# A nanobody against a DUF6950 family protein

The starting design is a nanobody that lies against the strands and a helix of its target, a DUF6950 family protein, using all three CDR loops and part of its framework. Every structure and binding outcome here is computed rather than measured.

Target: MSRADRLWTFLEPFQGKPIVYDSADGDDCTALCARWVEHEAGFSVPMEPYHSRMEAEALIERHGLVALWDAALADLPVFEVETPSLGDVGLIERMPGVHFGVIFAHNGYSFWRTGEGIRWFSPRPSMIQRVWSF

Starting design: QVQLQESGGGLVQAGGSLRLSCAASGSISSKAVMGWYRQAPGKQREFVAISLGDVAYYAGSVKGRFTISRDNAKNTVYLQMNSLEPEDTAVYYCNVQDGFDQYWGQGTQVTVSA

Numbering is sequential along each chain, not by an antibody scheme. Binder Val33, Phe47, Ile50 and Leu52 gather around target Trp120, while CDR3 runs along target Arg119. Each variant is built from and compared with the parent sequence, the best design so far.

## CDR2 and the CDR3 tip

Binder Phe100 rests against target Arg94, Trp112, Phe121, Met127 and the target's own Phe100. Does the Phe100 to Ile variant improve binding?

Result: No, a regression is predicted. Ile keeps a backbone hydrogen bond to target Arg119 but packs only against target Arg94 and Trp112. It is probably too small to span this largely aromatic patch.

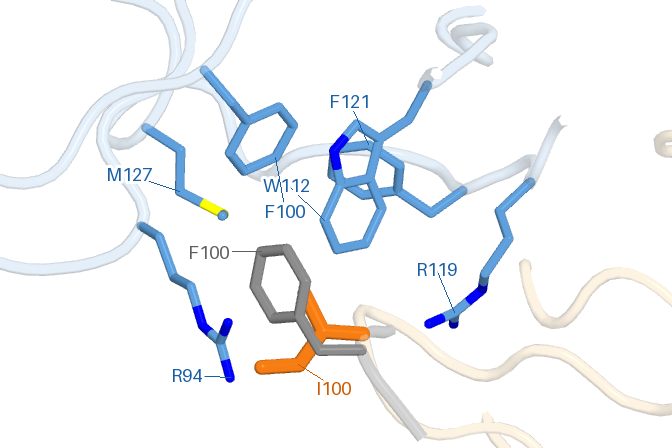
Binder Phe100 (gray) to Ile (orange), with target Arg94, Phe100, Trp112, Phe121 and Met127 in blue. Only one of the repeated predictions is pictured each time, with dashes for its possible hydrogen bonds; a bond that most other predictions lack is treated as absent in the text.

Binder Gly53 grazes target Tyr109, and binder Phe100 covers the aromatic patch. Do Gly53 to Asn and Phe100 to Glu together reduce affinity?

Result: Yes, predicted affinity falls sharply, and the binder cannot be placed reliably. Burying a charge among aromatic rings is a plausible cause, though Asn53 may contribute.

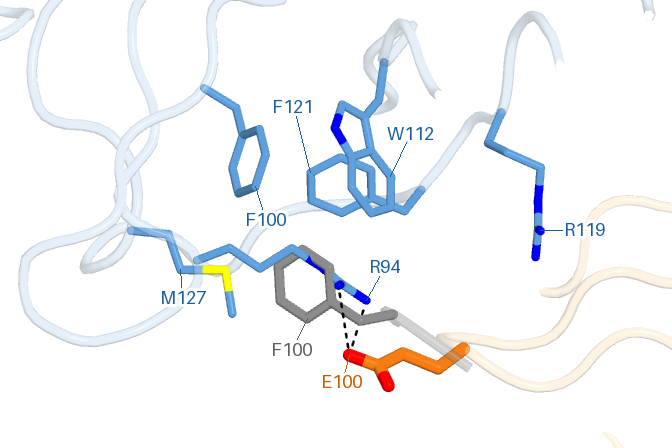
Binder Phe100 to Glu, with target Arg94, Trp112 and Phe121.

Binder Ile50 leans on target Trp120, and the backbone of binder Tyr58 hydrogen-bonds to target Trp8. Should Ile50 to Ser and Tyr58 to Arg go into affinity maturation?

Result: Yes; the pair is predicted to boost binding, and both edits enter the parent sequence. Both contacts persist. Binder Lys31 gains a hydrogen bond to target Asn107, and binder Tyr57 reaches target Trp120. At target Arg119, binder Gly99 gains a backbone hydrogen bond, while binder Gln97 loses a hydrogen bond and Gln102 its packing. The smaller Ser may let its neighbours settle closer, but neither edit can be credited alone.

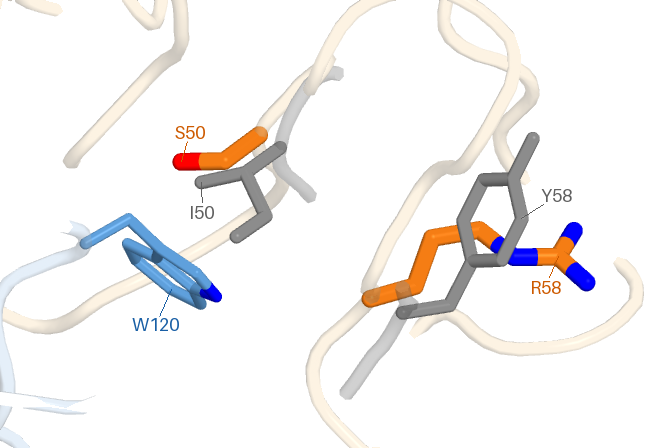
Binder Tyr58 to Arg and Ile50 to Ser, with target Trp120.

## Along target Arg119

Binder Asp98 makes no lasting contact with the target. How does Asp98 to Lys affect the thermodynamic favourability of binding?

Result: It is predicted to drop steeply. Lys makes no lasting contact either, so contacts do not explain this. A positive charge may be unwelcome on a loop facing target arginines.

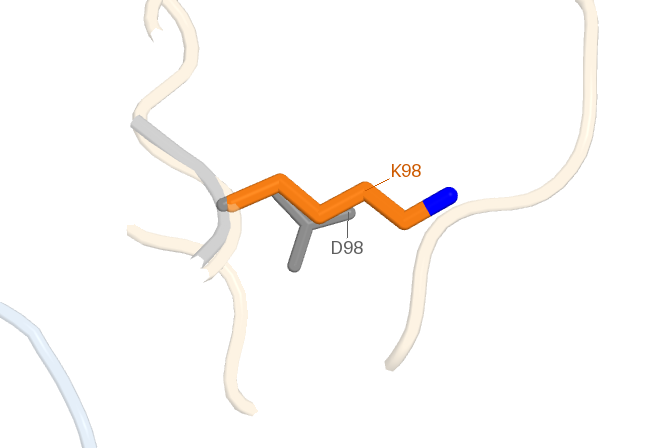
Binder Asp98 to Lys, with no target residue close enough to draw.

Binder Ser50 touches target Trp120, while binder Gln97 hydrogen-bonds to that residue's backbone and lies against target Arg119. What do Ser50 to Ile and Gln97 to Asp do to complex formation?

Result: It is predicted to be strongly disfavoured. Ile50 still touches target Trp120. Asp97 forms a salt bridge with target Arg119 but gives up the bond to the target backbone, and among other shifts, binder Phe47 leaves target Trp120. The salt bridge apparently cannot repay the losses, which either edit could cause.

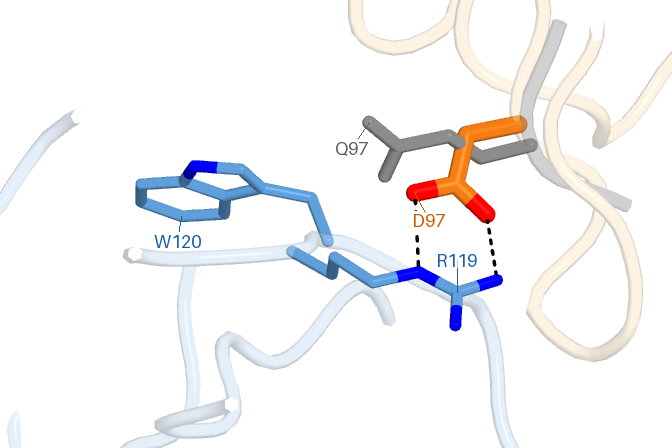
Binder Gln97 to Asp, with target Arg119 and Trp120.

The backbone of binder Gly99 hydrogen-bonds to target Arg119. Does Gly99 to Leu weaken the interaction?

Result: Yes, the modelled interaction weakens. Leu trades that bond for contact with target Met127. Binder Ser50 and Tyr57 come off target Trp120, and binder Gln102 loses its hydrogen bond to target Glu116. Accommodating the hydrophobic bulk may shift the binder.

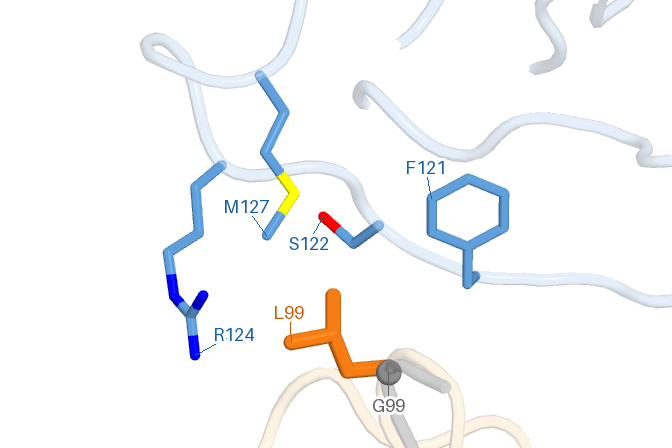
Binder Gly99 to Leu, with target Phe121, Ser122, Arg124 and Met127.

Binder Asp98 has no regular partner on the target. Is the Asp98 to Asn variant an improvement?

Result: No, it is a predicted regression. Asn finds no partner either, and binder Lys31 loses its bond to target Asn107. Removing the charge costs less than reversing it, which suggests that Asp helps through longer-range attraction.

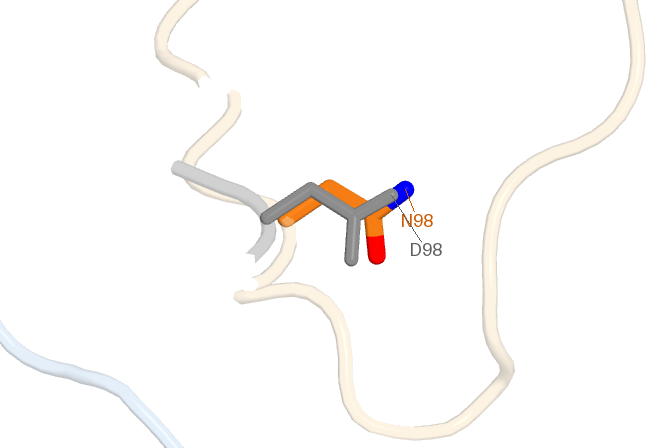
Binder Asp98 to Asn, with no target residue near enough to show.

Binder Val55 touches target His106, and binder Phe100 occupies the aromatic patch. Do Val55 to Leu and Phe100 to Gln reduce affinity?

Result: Yes, computed affinity decreases greatly, and no dependable binding arrangement emerges. Loss of the ring would fit the other variants at binder position 100, although Leu55 may share the blame.

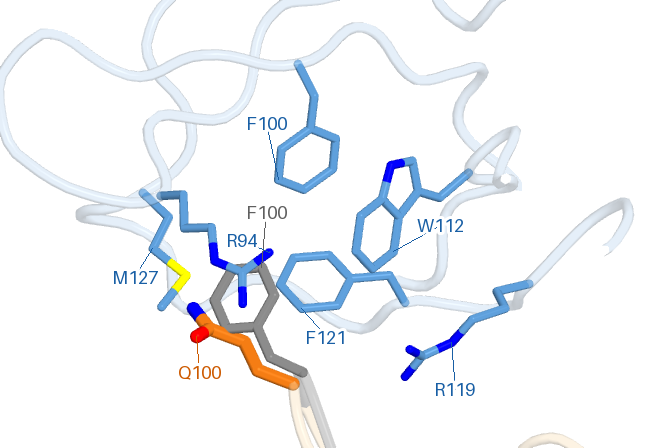
Binder Phe100 to Gln, laid onto the parent's pose, with target Arg94, Trp112 and Phe121.

## Around target Tyr109 and Trp120

Binder Lys31 lies against target Tyr109 and Ser122 and hydrogen-bonds to the backbone of target Asn107. Should Lys31 to Leu go into affinity maturation?

Result: No; it is expected to undermine binding. Leu preserves the packing and a backbone hydrogen bond to target Tyr109, but has no amine to offer target Asn107. That missing bond is the likely cost.

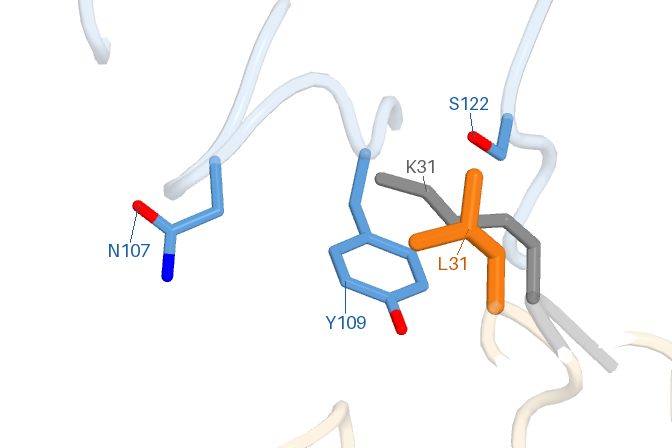
Binder Lys31 to Leu, with target Asn107, Tyr109 and Ser122.

Binder Val33 sits against target Tyr109 and Trp120, and binder Gly99 bonds through its backbone to target Arg119. How do Val33 to Ile and Gly99 to Ala affect the favourability of binding?

Result: It is predicted to fall a long way. Ile keeps both aromatic partners, while Ala only brushes target Arg119, Trp120 and Phe121. Binder Gln97 gains a hydrogen bond to target Arg119, but binder Gln102 loses its bond to target Glu116. Crowding or altered loop shape could be responsible, and the edits cannot be separated.

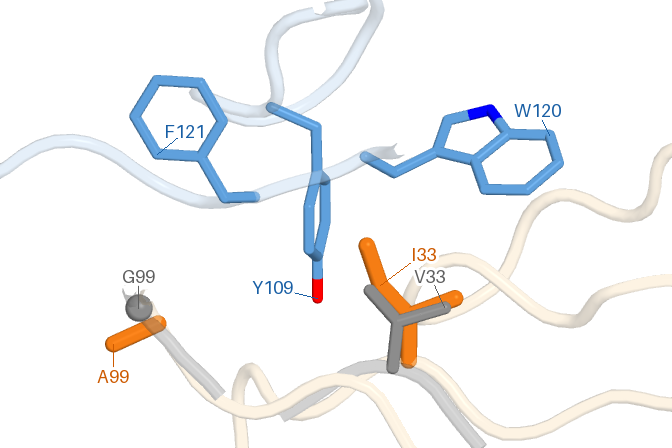
Binder Val33 to Ile and Gly99 to Ala, with target Tyr109, Trp120 and Phe121.

Binder Gln97 runs beside target Arg119 and hydrogen-bonds to the backbone of target Trp120. What does Gln97 to Phe do to complex formation?

Result: It is predicted to be heavily disfavoured, leaving the binder's position uncertain. A phenyl ring cannot supply the hydrogen bond and may not fit.

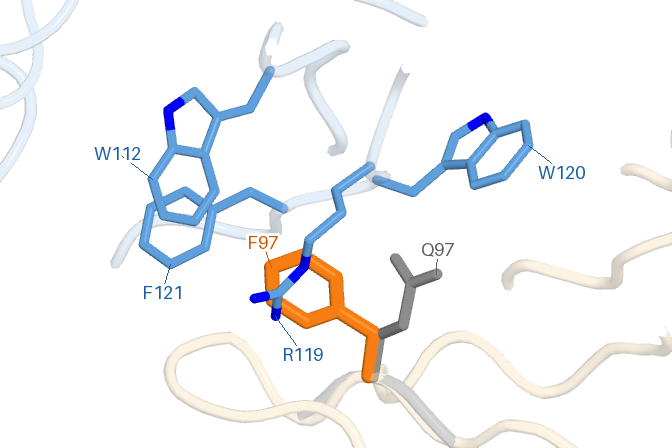
Binder Gln97 to Phe, laid onto the parent's pose, with target Trp112, Arg119, Trp120 and Phe121.

## CDR3 and the Trp120 strand

Binder Gly99 offers target Arg119 only a backbone hydrogen bond. Does Gly99 to Asp weaken the interaction?

Result: No, the modelled interaction tightens, and Asp99 joins the parent sequence. It exchanges the backbone bond for a salt bridge with target Arg124, leaving other contacts intact. Given how Leu fares here, complementary charge probably matters more than filling space.

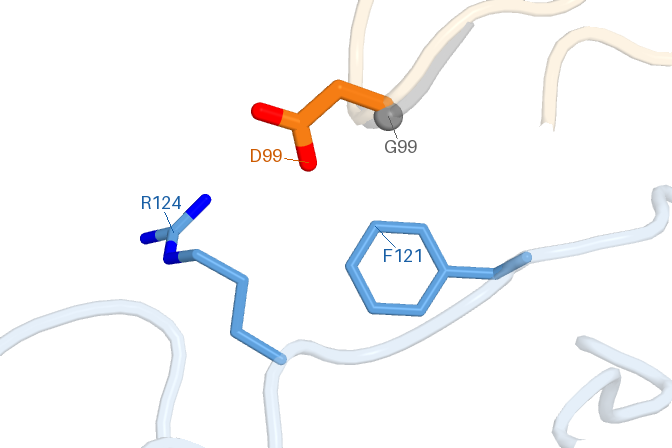
Binder Gly99 to Asp, with target Phe121 and Arg124.

Binder Ser50 rests on target Trp120. Does the Ser50 to Asn variant improve binding?

Result: No, a regression is predicted. Asn keeps the contact, and binder Tyr57 and Gln97 even gain hydrogen bonds to target His106 and Arg119, respectively. The contacts do not explain the decline; a larger polar group may be costly to bury.

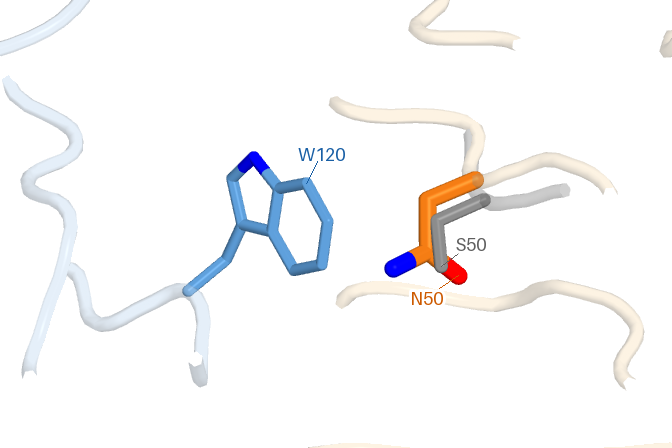
Binder Ser50 to Asn, with target Trp120.

Binder Val33 touches target Tyr109 and Trp120, and the backbone of binder Arg58 bonds to target Trp8. Do Val33 to Thr and Arg58 to Lys reduce affinity?

Result: Yes, predicted affinity decreases. Both positions keep their contacts, Thr adds a hydrogen bond to target Trp120, and CDR3 adds others to target Arg119. However, binder Lys31 stops packing against target Tyr109, and binder Tyr57 leaves target Trp120. Nonpolar packing may be worth more here than extra hydrogen bonds, though either edit could be responsible.

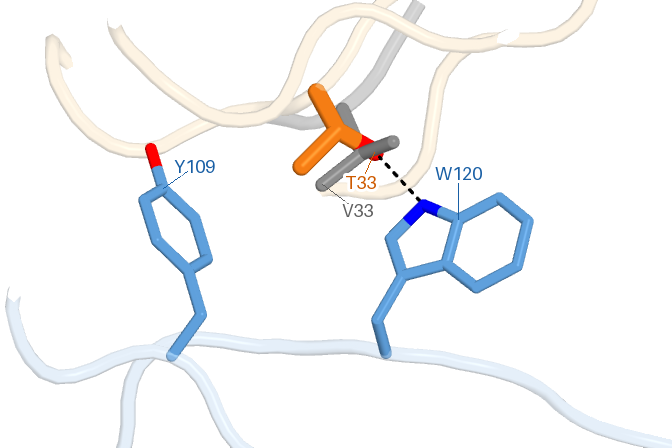
Binder Val33 to Thr, with target Tyr109 and Trp120.

Binder Gln97 still contacts target Arg119 and the backbone of target Trp120. Should Gln97 to Val go into affinity maturation?

Result: No; it is predicted to undermine binding severely, and no trustworthy complex emerges. Variants with Asp, Phe or Val here all fare much worse, suggesting that glutamine's reach and amide both matter.

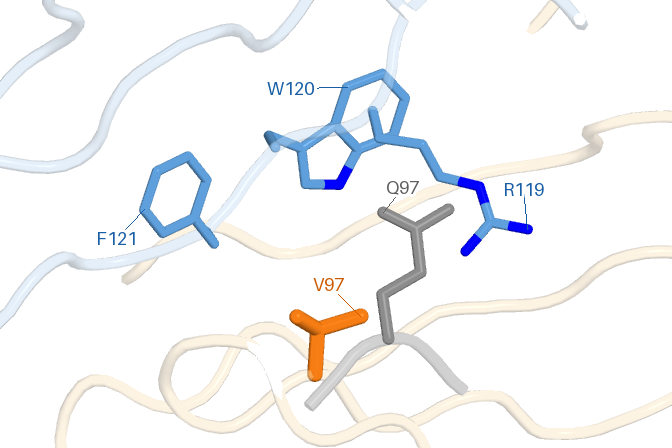
Binder Gln97 to Val, with target Arg119, Trp120 and Phe121.

## The whole interface

The best design carries Ile50 to Ser, Tyr58 to Arg and Gly99 to Asp. It is predicted to bind far better than the starting design, with a confidently modelled interface.

Final design: QVQLQESGGGLVQAGGSLRLSCAASGSISSKAVMGWYRQAPGKQREFVASSLGDVAYRAGSVKGRFTISRDNAKNTVYLQMNSLEPEDTAVYYCNVQDDFDQYWGQGTQVTVSA

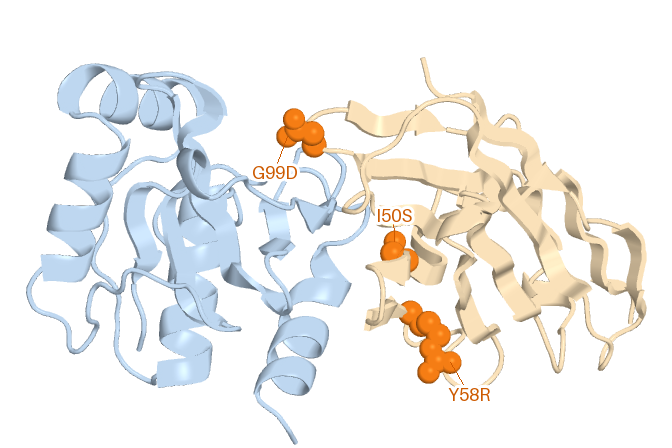
The final complex, with the target pale blue, the binder pale orange and the side chains changed from the start as orange spheres.

What does this target want from a binder? In CDR3, the predictions favour Gln97 for bonding to the target backbone, an aromatic ring at binder position 100, and acidic residues at 98 and 99, the latter pairing with target Arg124. Around target Tyr109 and Trp120, they favour binder Lys31 for its bond to target Asn107, and a small Ser50. Binder Val33 and Arg58 are also preferred, though only on the evidence of paired edits.

The predictions argue against removing the ring at binder position 100, replacing Gln97, neutralising or reversing Asp98, or putting hydrophobic bulk at 99. They also caution against trusting a new hydrogen bond or salt bridge that comes at the expense of packing around target Trp120.